The target was YtxJ, a redox-active protein of the bacillithiol system from Flavobacteriales, and the sequence used may represent a single domain. The binding site covered a stretch of helix, the loop following it, and a nearby strand with its preceding turn.

Target sequence: MENWRTLNTIEGIDAIIEASNHKPQIIFKHSTTCGISANAHHKLENDFSELEGKVDFYYLDLLANRPISNAVADKTGVLHQSPQIILLKNGEVAYTVTHLAINPTKIAEHL

The binder was a 113-residue nanobody, with this starting sequence: QVQLVESGGGLVQPGRSLRLSCAASGYISSSSLIAWYRQAPGKQRELVASILLGSGIGYADSVKGRFTISRDNGKNTVYLQMNSLKPEDTAVYYCNVEANKYWGQGTQVTVSS

Predicted structure:
């Protein structure tokens, strides 16, 4: 997952929102102990070419970073789910999807 | 510039219902995320409900099944239907548009016997 950045600070959230004015930003909320999260992770790994070069992709480990996950919900207005994708464009949420509906091809359609 | 005005708050008994409205003056894209937050005295503001076209609706666990968010794009208005109100729902309710960019002044909801 060398193309995946890590989101592990509150300041990183504000930087992502700002960066979305120049390039689409994705936050991926993932739990290492959840089977549905593992399925989403597998899909994103296997089909990451659909997104490669088109987005900045951020991995958020929910187990290690609960306050940051809470801050993402507060700052974006997207209620927490696990697993969850949040796509940001132009300082706004453009698309969000959760659980088994997470699909790299569908995410790419919103770029 | 968008201005948001919340209304519909008040004092009600537990188990009753209220409908909050958030009227916008100015342009809001039909694809913008709109959210309701609330803040009780001495507590941090919390996200209650949100709606985003094409991505659906979210609710905080504490209100799921009791609150319903909806949007009337023709009236440029967002609603929060609050049923089976509890004392714990007492707060100032705020609507928010565009990832914390535009906020209303809030409307007070008090649930007390």
């Amino acid at each position: 997952m060398e193309n995946w950045r890590t989101l592990n600070t509150i300041e990183g959230i504000d930087a992502i929102i700002e960066a979305s004015n120049h390039k689409p930003q994705i936050i991926f909320k993932h739990s290492t102990t959840c089977g549905i999260s593992a399925n989403a992770h597998h899909k994103l790994e296997n089909d990451f070419s659909e997104l490669e070069g088109k987005v900045d992709f951020y991995y958020l480990d929910l187990l290690a970073n609960r306050p940051i996950s809470n801050a993402v919900a507060d700052k974006t207005g997207v209620l927490h789910q696990s697993p969850q994708i949040i796509l940001l464009k132009n300082g706004e949420v453009a698309y969000t999807v959760t659980h088994l509906a997470i699909n790299p091809t569908k995410i790419a359609e919103h770029l | 510039q968008v201005q948001l005005v919340e209304s519909g708050g008040g004092l009600v008994q537990p188990g009753r219902s209220l409908r909050l409205s958030c009227a916008a003056s100015g342009y809001i894209s039909s694809s913008s995320l709109i959210a309701w937050y609330r803040q009780a005295p001495g507590k941090q503001r919390e996200l209650v409900a949100s709606i985003l076209l094409g991505s659906g609706i979210g609710y905080a666990d504490s209100v799921k099944g009791r609150f319903t968010i909806s949007r009337d794009n023709g009236k440029n208005t967002v609603y929060l239907q609050m049923n089976s109100l509890k004392p714990e729902d007492t707060a100032v309710y705020y609507c928010n548009v565009e990832a914390n960019k535009y906020w209303g002044q809030g409307t007070q909801v008090t649930v007390s016997s």

All structures and binding effects described here were computed, and none has been checked by experiment. Residues were numbered sequentially along each chain, not by an antibody scheme.

On the target, A73 to T76 lay in the helix, G77 to L79 in the loop, N90 and G91 in the turn, and E92 to T96 in the strand. The starting nanobody met the helix and loop with framework residues Y37 and L47, S50 of CDR2 and N100 of CDR3. It reached the strand through S32 and L33 of CDR1, L52 and S55 of CDR2, and E98 of CDR3. Each round mutated the best design so far and was compared with it.

Round 1 changed G to D at position 54 in CDR2, where the glycine had no stable contact with the target. The mutation was predicted to be tolerated, without benefit, and was not kept. The aspartate only grazed target Y95, probably too lightly to matter.

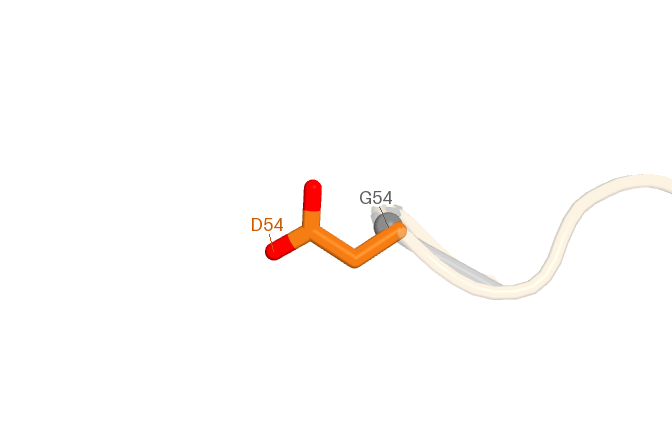
G to D at position 54, with no target residue near enough to draw; close-ups show old side chains in gray, new ones in orange and target residues in blue. These views use one predicted model apiece and draw its polar contacts as dashes; the text goes by what most predictions agree on, which may be fewer bonds.

In round 2, S to Y at position 32 replaced a CDR1 serine that hydrogen-bonded to target E92. The variant was a far poorer predicted binder and was discarded. It could not be placed reliably on the target, perhaps because the aromatic ring was too large for this spot.

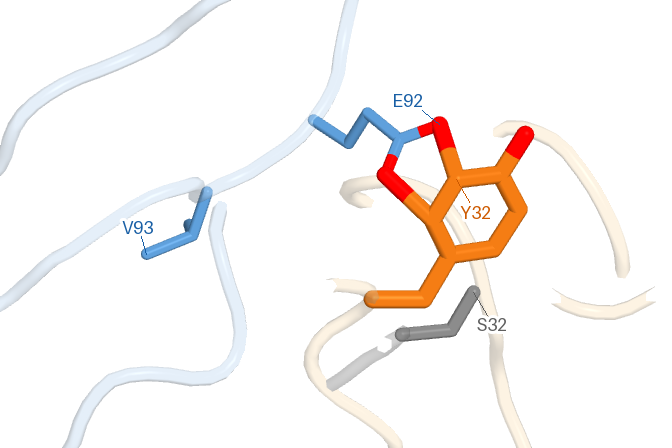
S to Y at position 32, beside target E92 and V93.

Round 3 combined S to L at position 32 with L to F at position 33. The serine had bonded to target E92, and the leucine had rested against target G77 and V93. Predicted affinity decreased sharply, and neither mutation was kept. No dependable binding mode emerged. Loss of the hydroxyl or added bulk at either position could have been responsible.

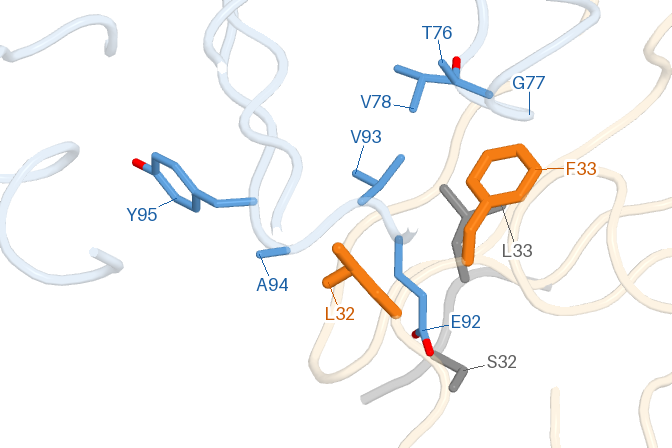
S to L at position 32 and L to F at position 33, overlaid on the earlier pose near target G77, E92 and V93.

Round 4 introduced S to Y at position 50, where the CDR2 serine hydrogen-bonded to the backbone of target G77. This was predicted to be severely damaging and was set aside. The binder's placement became uncertain, possibly because tyrosine was too long to fit against the target loop.

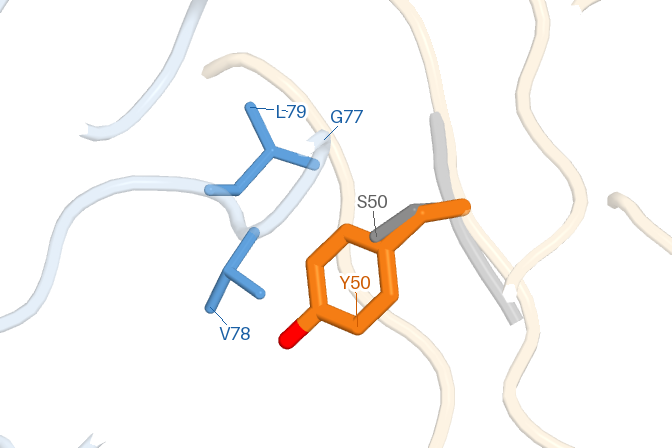
S to Y at position 50, overlaid on the earlier pose by target G77, V78 and L79.

Round 5 paired S to K at position 32 with E to R at position 98. Both original residues met target E92, the serine through a hydrogen bond and the glutamate by lying against it, acid beside acid. The double mutant was a better predicted binder and became the best design so far. K32 formed a salt bridge with target E92, and R98 also lay against that residue. Meanwhile, binder L52 lost contact with target V93, and binder N100 lost its bond to the target K75 backbone. Replacing repulsion with attraction probably explained the gain, although this round could not divide the credit between the mutations.

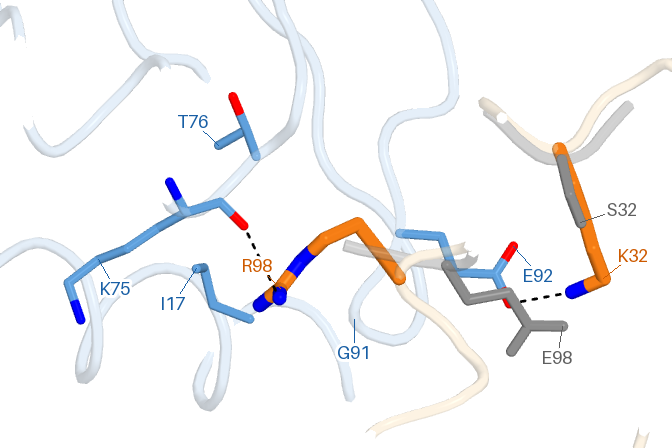
S to K at position 32 and E to R at position 98, with target K75, T76, G91 and E92.

In round 6, S to H at position 50 replaced the serine bonded to the target G77 backbone. The mutation was predicted to stabilize the complex and was carried forward. Histidine lay against target V78 and L79 and hydrogen-bonded to the L79 backbone. Its compact, polar ring apparently covered the hydrophobic loop while still offering a partner to the main chain.

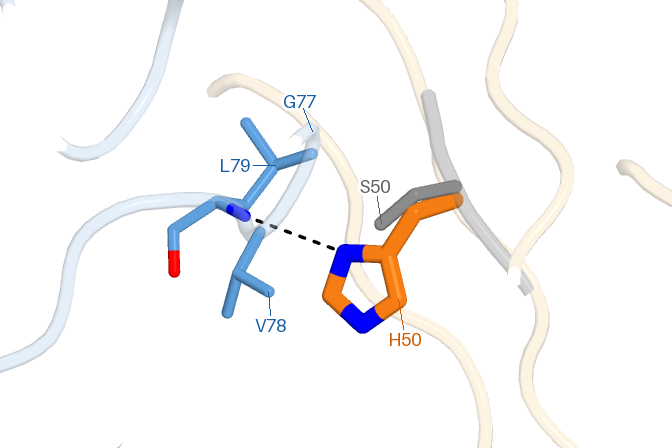
S to H at position 50, next to target G77, V78 and L79.

Round 7 changed H to I at position 50, removing the ring that touched target V78 and L79 and bonded to the latter's backbone. The variant scored far below the best design so far, so histidine stayed. The model gave no trustworthy pose. Isoleucine branches near the main chain and its side chain cannot hydrogen-bond, so hydrophobicity alone seemed insufficient here.

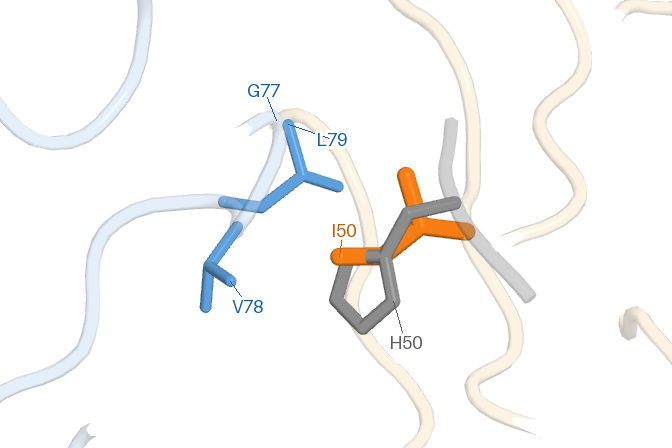
H to I at position 50, facing target G77, V78 and L79.

Round 8 tested S to P at position 55. This CDR2 serine touched target T96 and hydrogen-bonded to its backbone. Predicted affinity decreased, and the mutation was dropped. Proline, which has neither a hydroxyl nor a backbone NH, kept no lasting target contact, suggesting that the link to the strand had been useful.

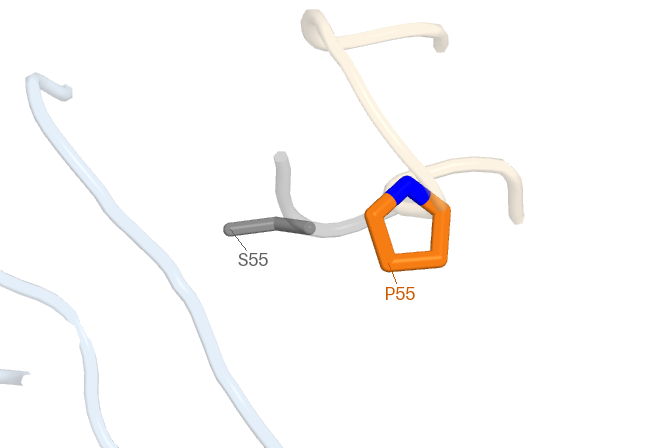
S to P at position 55, with the earlier binder overlaid on the new pose and no target residue in drawing range.

In round 9, S to G at position 55 removed the side chain of the same partner of target T96. This was predicted to destabilize the complex, and serine was retained. Glycine made no persistent contact, and binder K32 also lost its packing and salt bridge with target E92. Since a flexible and a rigid replacement had both fared worse, the missing link to T96 was the likely common cause.

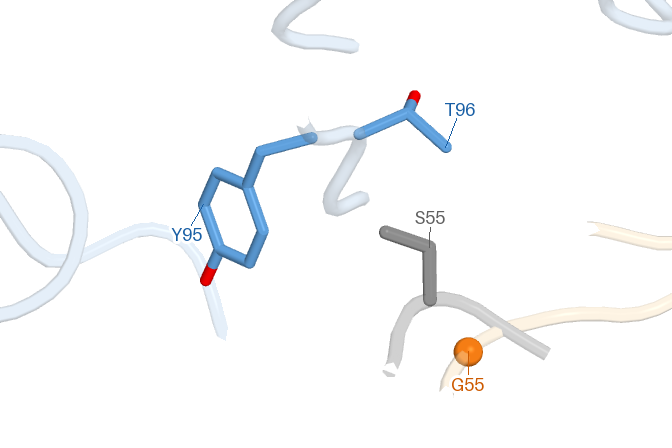
S to G at position 55, near target Y95 and T96.

Round 10 made the reversion K to S at position 32, giving up the lysine's packing and salt bridge with target E92. The variant scored above its parent and became the best design so far. Serine restored the hydrogen bond to E92, and binder N100 gained one to the target D74 backbone. A small polar residue apparently suited this position better than a long cation. The result also pointed to R98 as the source of the gain in round 5, although that mutation was never made alone.

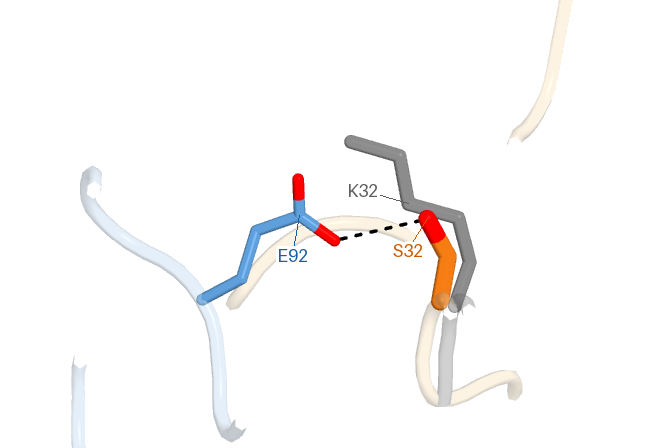
K to S at position 32, beside target E92.

Round 11 combined H to S at position 50 with S to G at position 55, altering the residues that engaged target V78 and L79 and target T96, respectively. The pair was predicted to be highly damaging and was not kept. S50 returned to the backbone of target G77, while G55 had no steady partner. Each of these substitutions had been the less favorable choice in earlier comparisons, so both probably contributed.

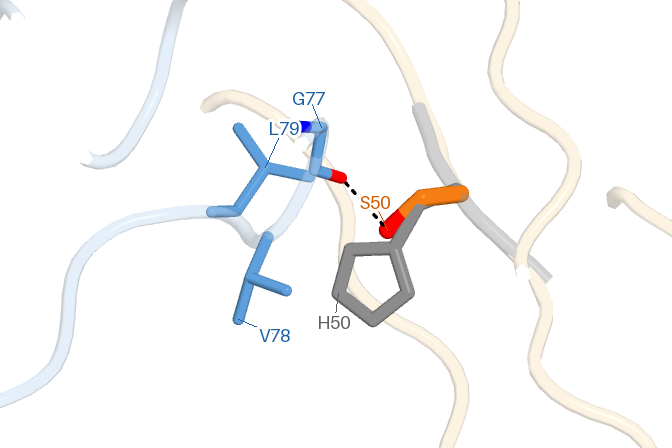
H to S at position 50, one of the round's two mutations, with target G77, V78 and L79.

In round 12, N to R at position 100 replaced a CDR3 asparagine that touched target K75 and bonded to the backbones of target D74 and K75. Predicted affinity was essentially unchanged, and asparagine stayed. Arginine contacted both residues and formed a salt bridge with D74, but it brought positive charge close to K75, and binder R45 lost its own bridge to D74. The gains and losses probably cancelled.

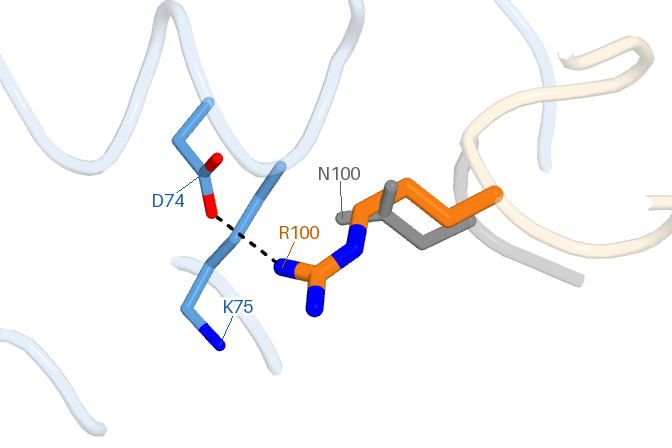
N to R at position 100, by target D74 and K75.

Round 13 changed Y to L at position 59, a CDR2 residue that only brushed target L79. The variant scored level with the best design so far and was not adopted. Leucine made the same marginal contact, consistent with a peripheral position that did not need an aromatic ring.

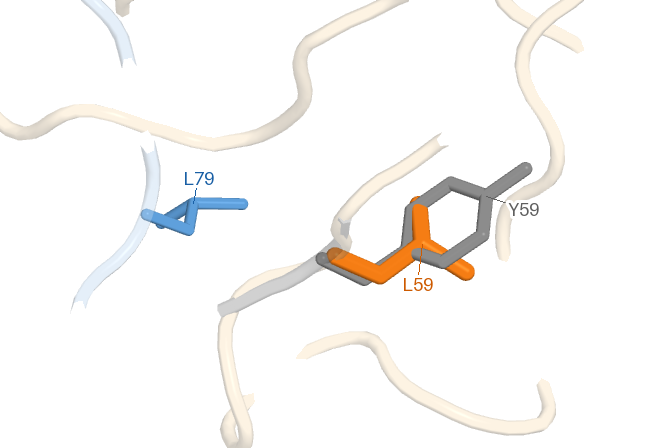
Y to L at position 59, near target L79.

Round 14 revisited S to G at position 55, now with serine at position 32, again removing the partner of target T96. The result was a poorer predicted binder, and it was discarded. G55 lacked stable contacts, binder A35 came against target G77, and binder N100 lost its bond to the target K75 backbone. The penalty was smaller than in round 11, suggesting that losing H50 had added to the damage there.

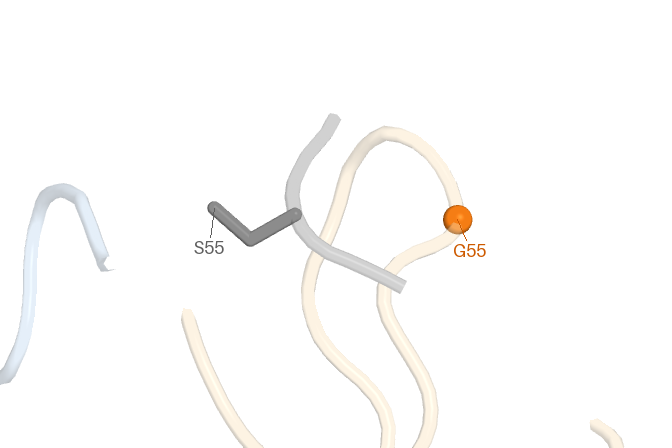
S to G at position 55, with the earlier binder superposed on the new pose and no target residue close enough to show.

In round 15, G to N at position 56 added a side chain at a CDR2 site with no regular target contact. The mutation was predicted to be neutral and was not carried forward. Asparagine hydrogen-bonded to the backbone of target T96, while binder S55 lost both its bond and its packing there. One link to the strand seemed simply to have replaced another.

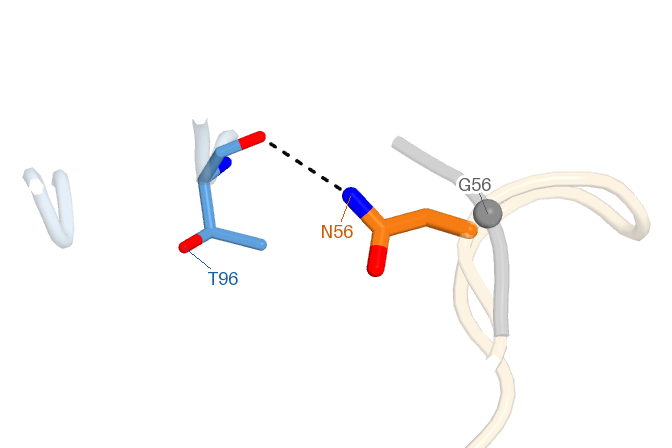
G to N at position 56, next to target T96.

Round 16 introduced G to T at position 58, where the CDR2 glycine lay at the fringe of target L79. Predicted affinity decreased steeply, so glycine was retained. Threonine sat against L79, but binder L47 lost contact with target V78 and binder R45 lost its salt bridge to target D74. The added side chain may have wedged the framework away from the target.

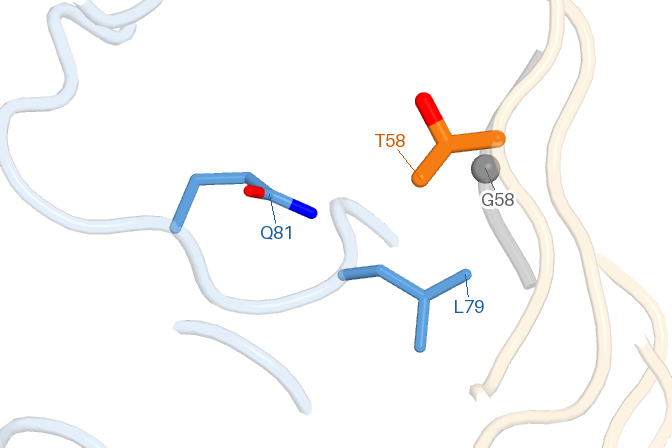
G to T at position 58, with target L79 and Q81.

Round 17 changed S to R at position 55, replacing the serine bonded to the target T96 backbone. This was predicted to destabilize the complex greatly and was rejected. Arginine reached target H110 instead, while binder L33 and A35 gained contacts with target V78 and G77, respectively. These additions apparently could not make up for losing T96, although the contacts did not explain the size of the drop.

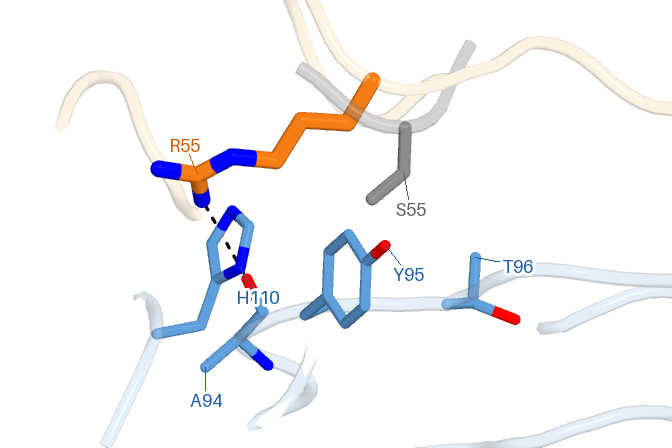
S to R at position 55, among target A94, Y95, T96 and H110.

In round 18, L to R at position 33 replaced the CDR1 leucine that lay against target G77 and V93. The variant was a much poorer predicted binder, and leucine stayed. Arginine kept those contacts and bonded to the target T76 backbone, but binder N100 lost its bond to the target D74 backbone. Placing a charge against a largely nonpolar patch probably cost more than the new bond returned.

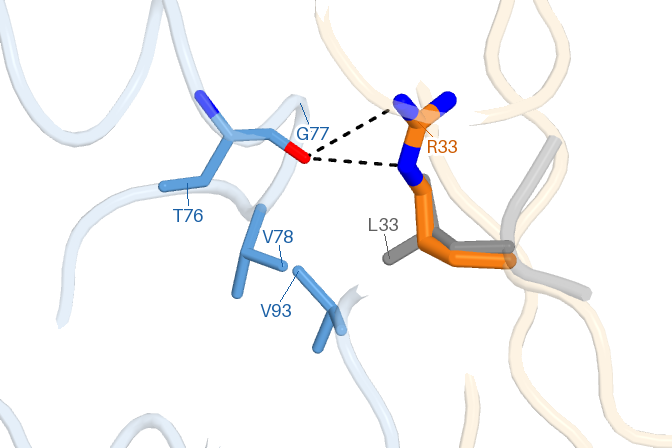
L to R at position 33, with target T76, G77, V78 and V93.

Round 19 tested G to Y at position 58, the glycine that skimmed target L79. The mutation was predicted to be strongly damaging and was not kept. The binder had no well-defined placement. Together with the threonine result, this suggested little room for a side chain, or a need for the backbone freedom of glycine.

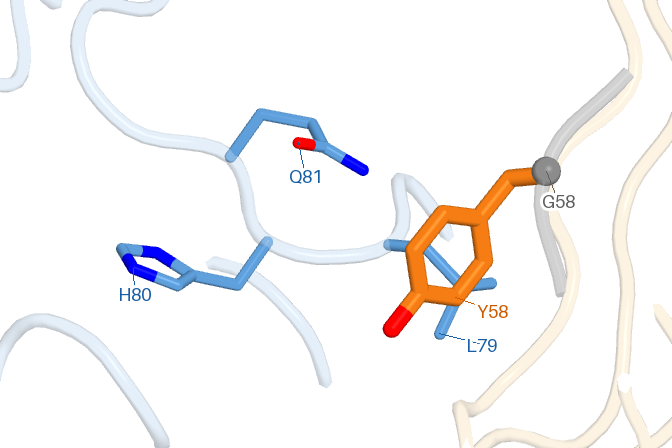
G to Y at position 58, overlaid on the earlier pose near target L79, H80 and Q81.

The best design overall came from round 10 and differed from the start by S to H at position 50 and E to R at position 98. It was a far better predicted binder than the starting nanobody, with a confidently modeled interface in which R98 formed a salt bridge with target E92.

Final sequence: QVQLVESGGGLVQPGRSLRLSCAASGYISSSSLIAWYRQAPGKQRELVAHILLGSGIGYADSVKGRFTISRDNGKNTVYLQMNSLKPEDTAVYYCNVRANKYWGQGTQVTVSS

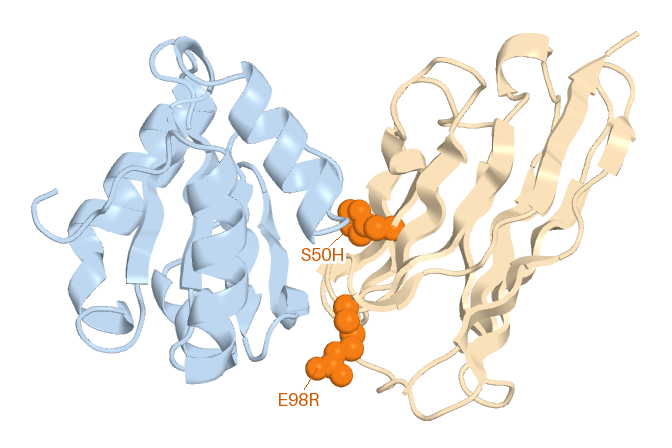
The final complex, with the target in pale blue, the binder in pale orange and the side chains that differ from the start as orange spheres.

Overall, the predictions favored a binder that combined backbone hydrogen bonds with close packing and a suitable charge. Target E92 was best met by a small polar serine at binder position 32 and an arginine, rather than an acid, at 98. The target loop favored histidine at 50, which covered V78 and L79 while bonding to the backbone, and leucine at 33 suited the patch formed by target G77 and V93. The target T96 backbone called for a short polar partner, supplied by serine at 55 or, about equally, asparagine at 56. Binder N100 and Y37 bonded to the backbone around the end of the helix. Binder R45 paired with target D74, L47 covered the helix and loop, and L52 rested on target Y95, although Y37, R45, L47 and L52 were never varied.

The predictions disfavored bulky residues at 32, tyrosine or isoleucine at 50, arginine at 33, proline, glycine or arginine at 55, and either tested replacement for glycine at 58. Positions 54, 59 and 100 accepted the substitutions tried without gain. A new contact offered no predicted advantage when it merely displaced an existing one or unsettled the rest of the interface.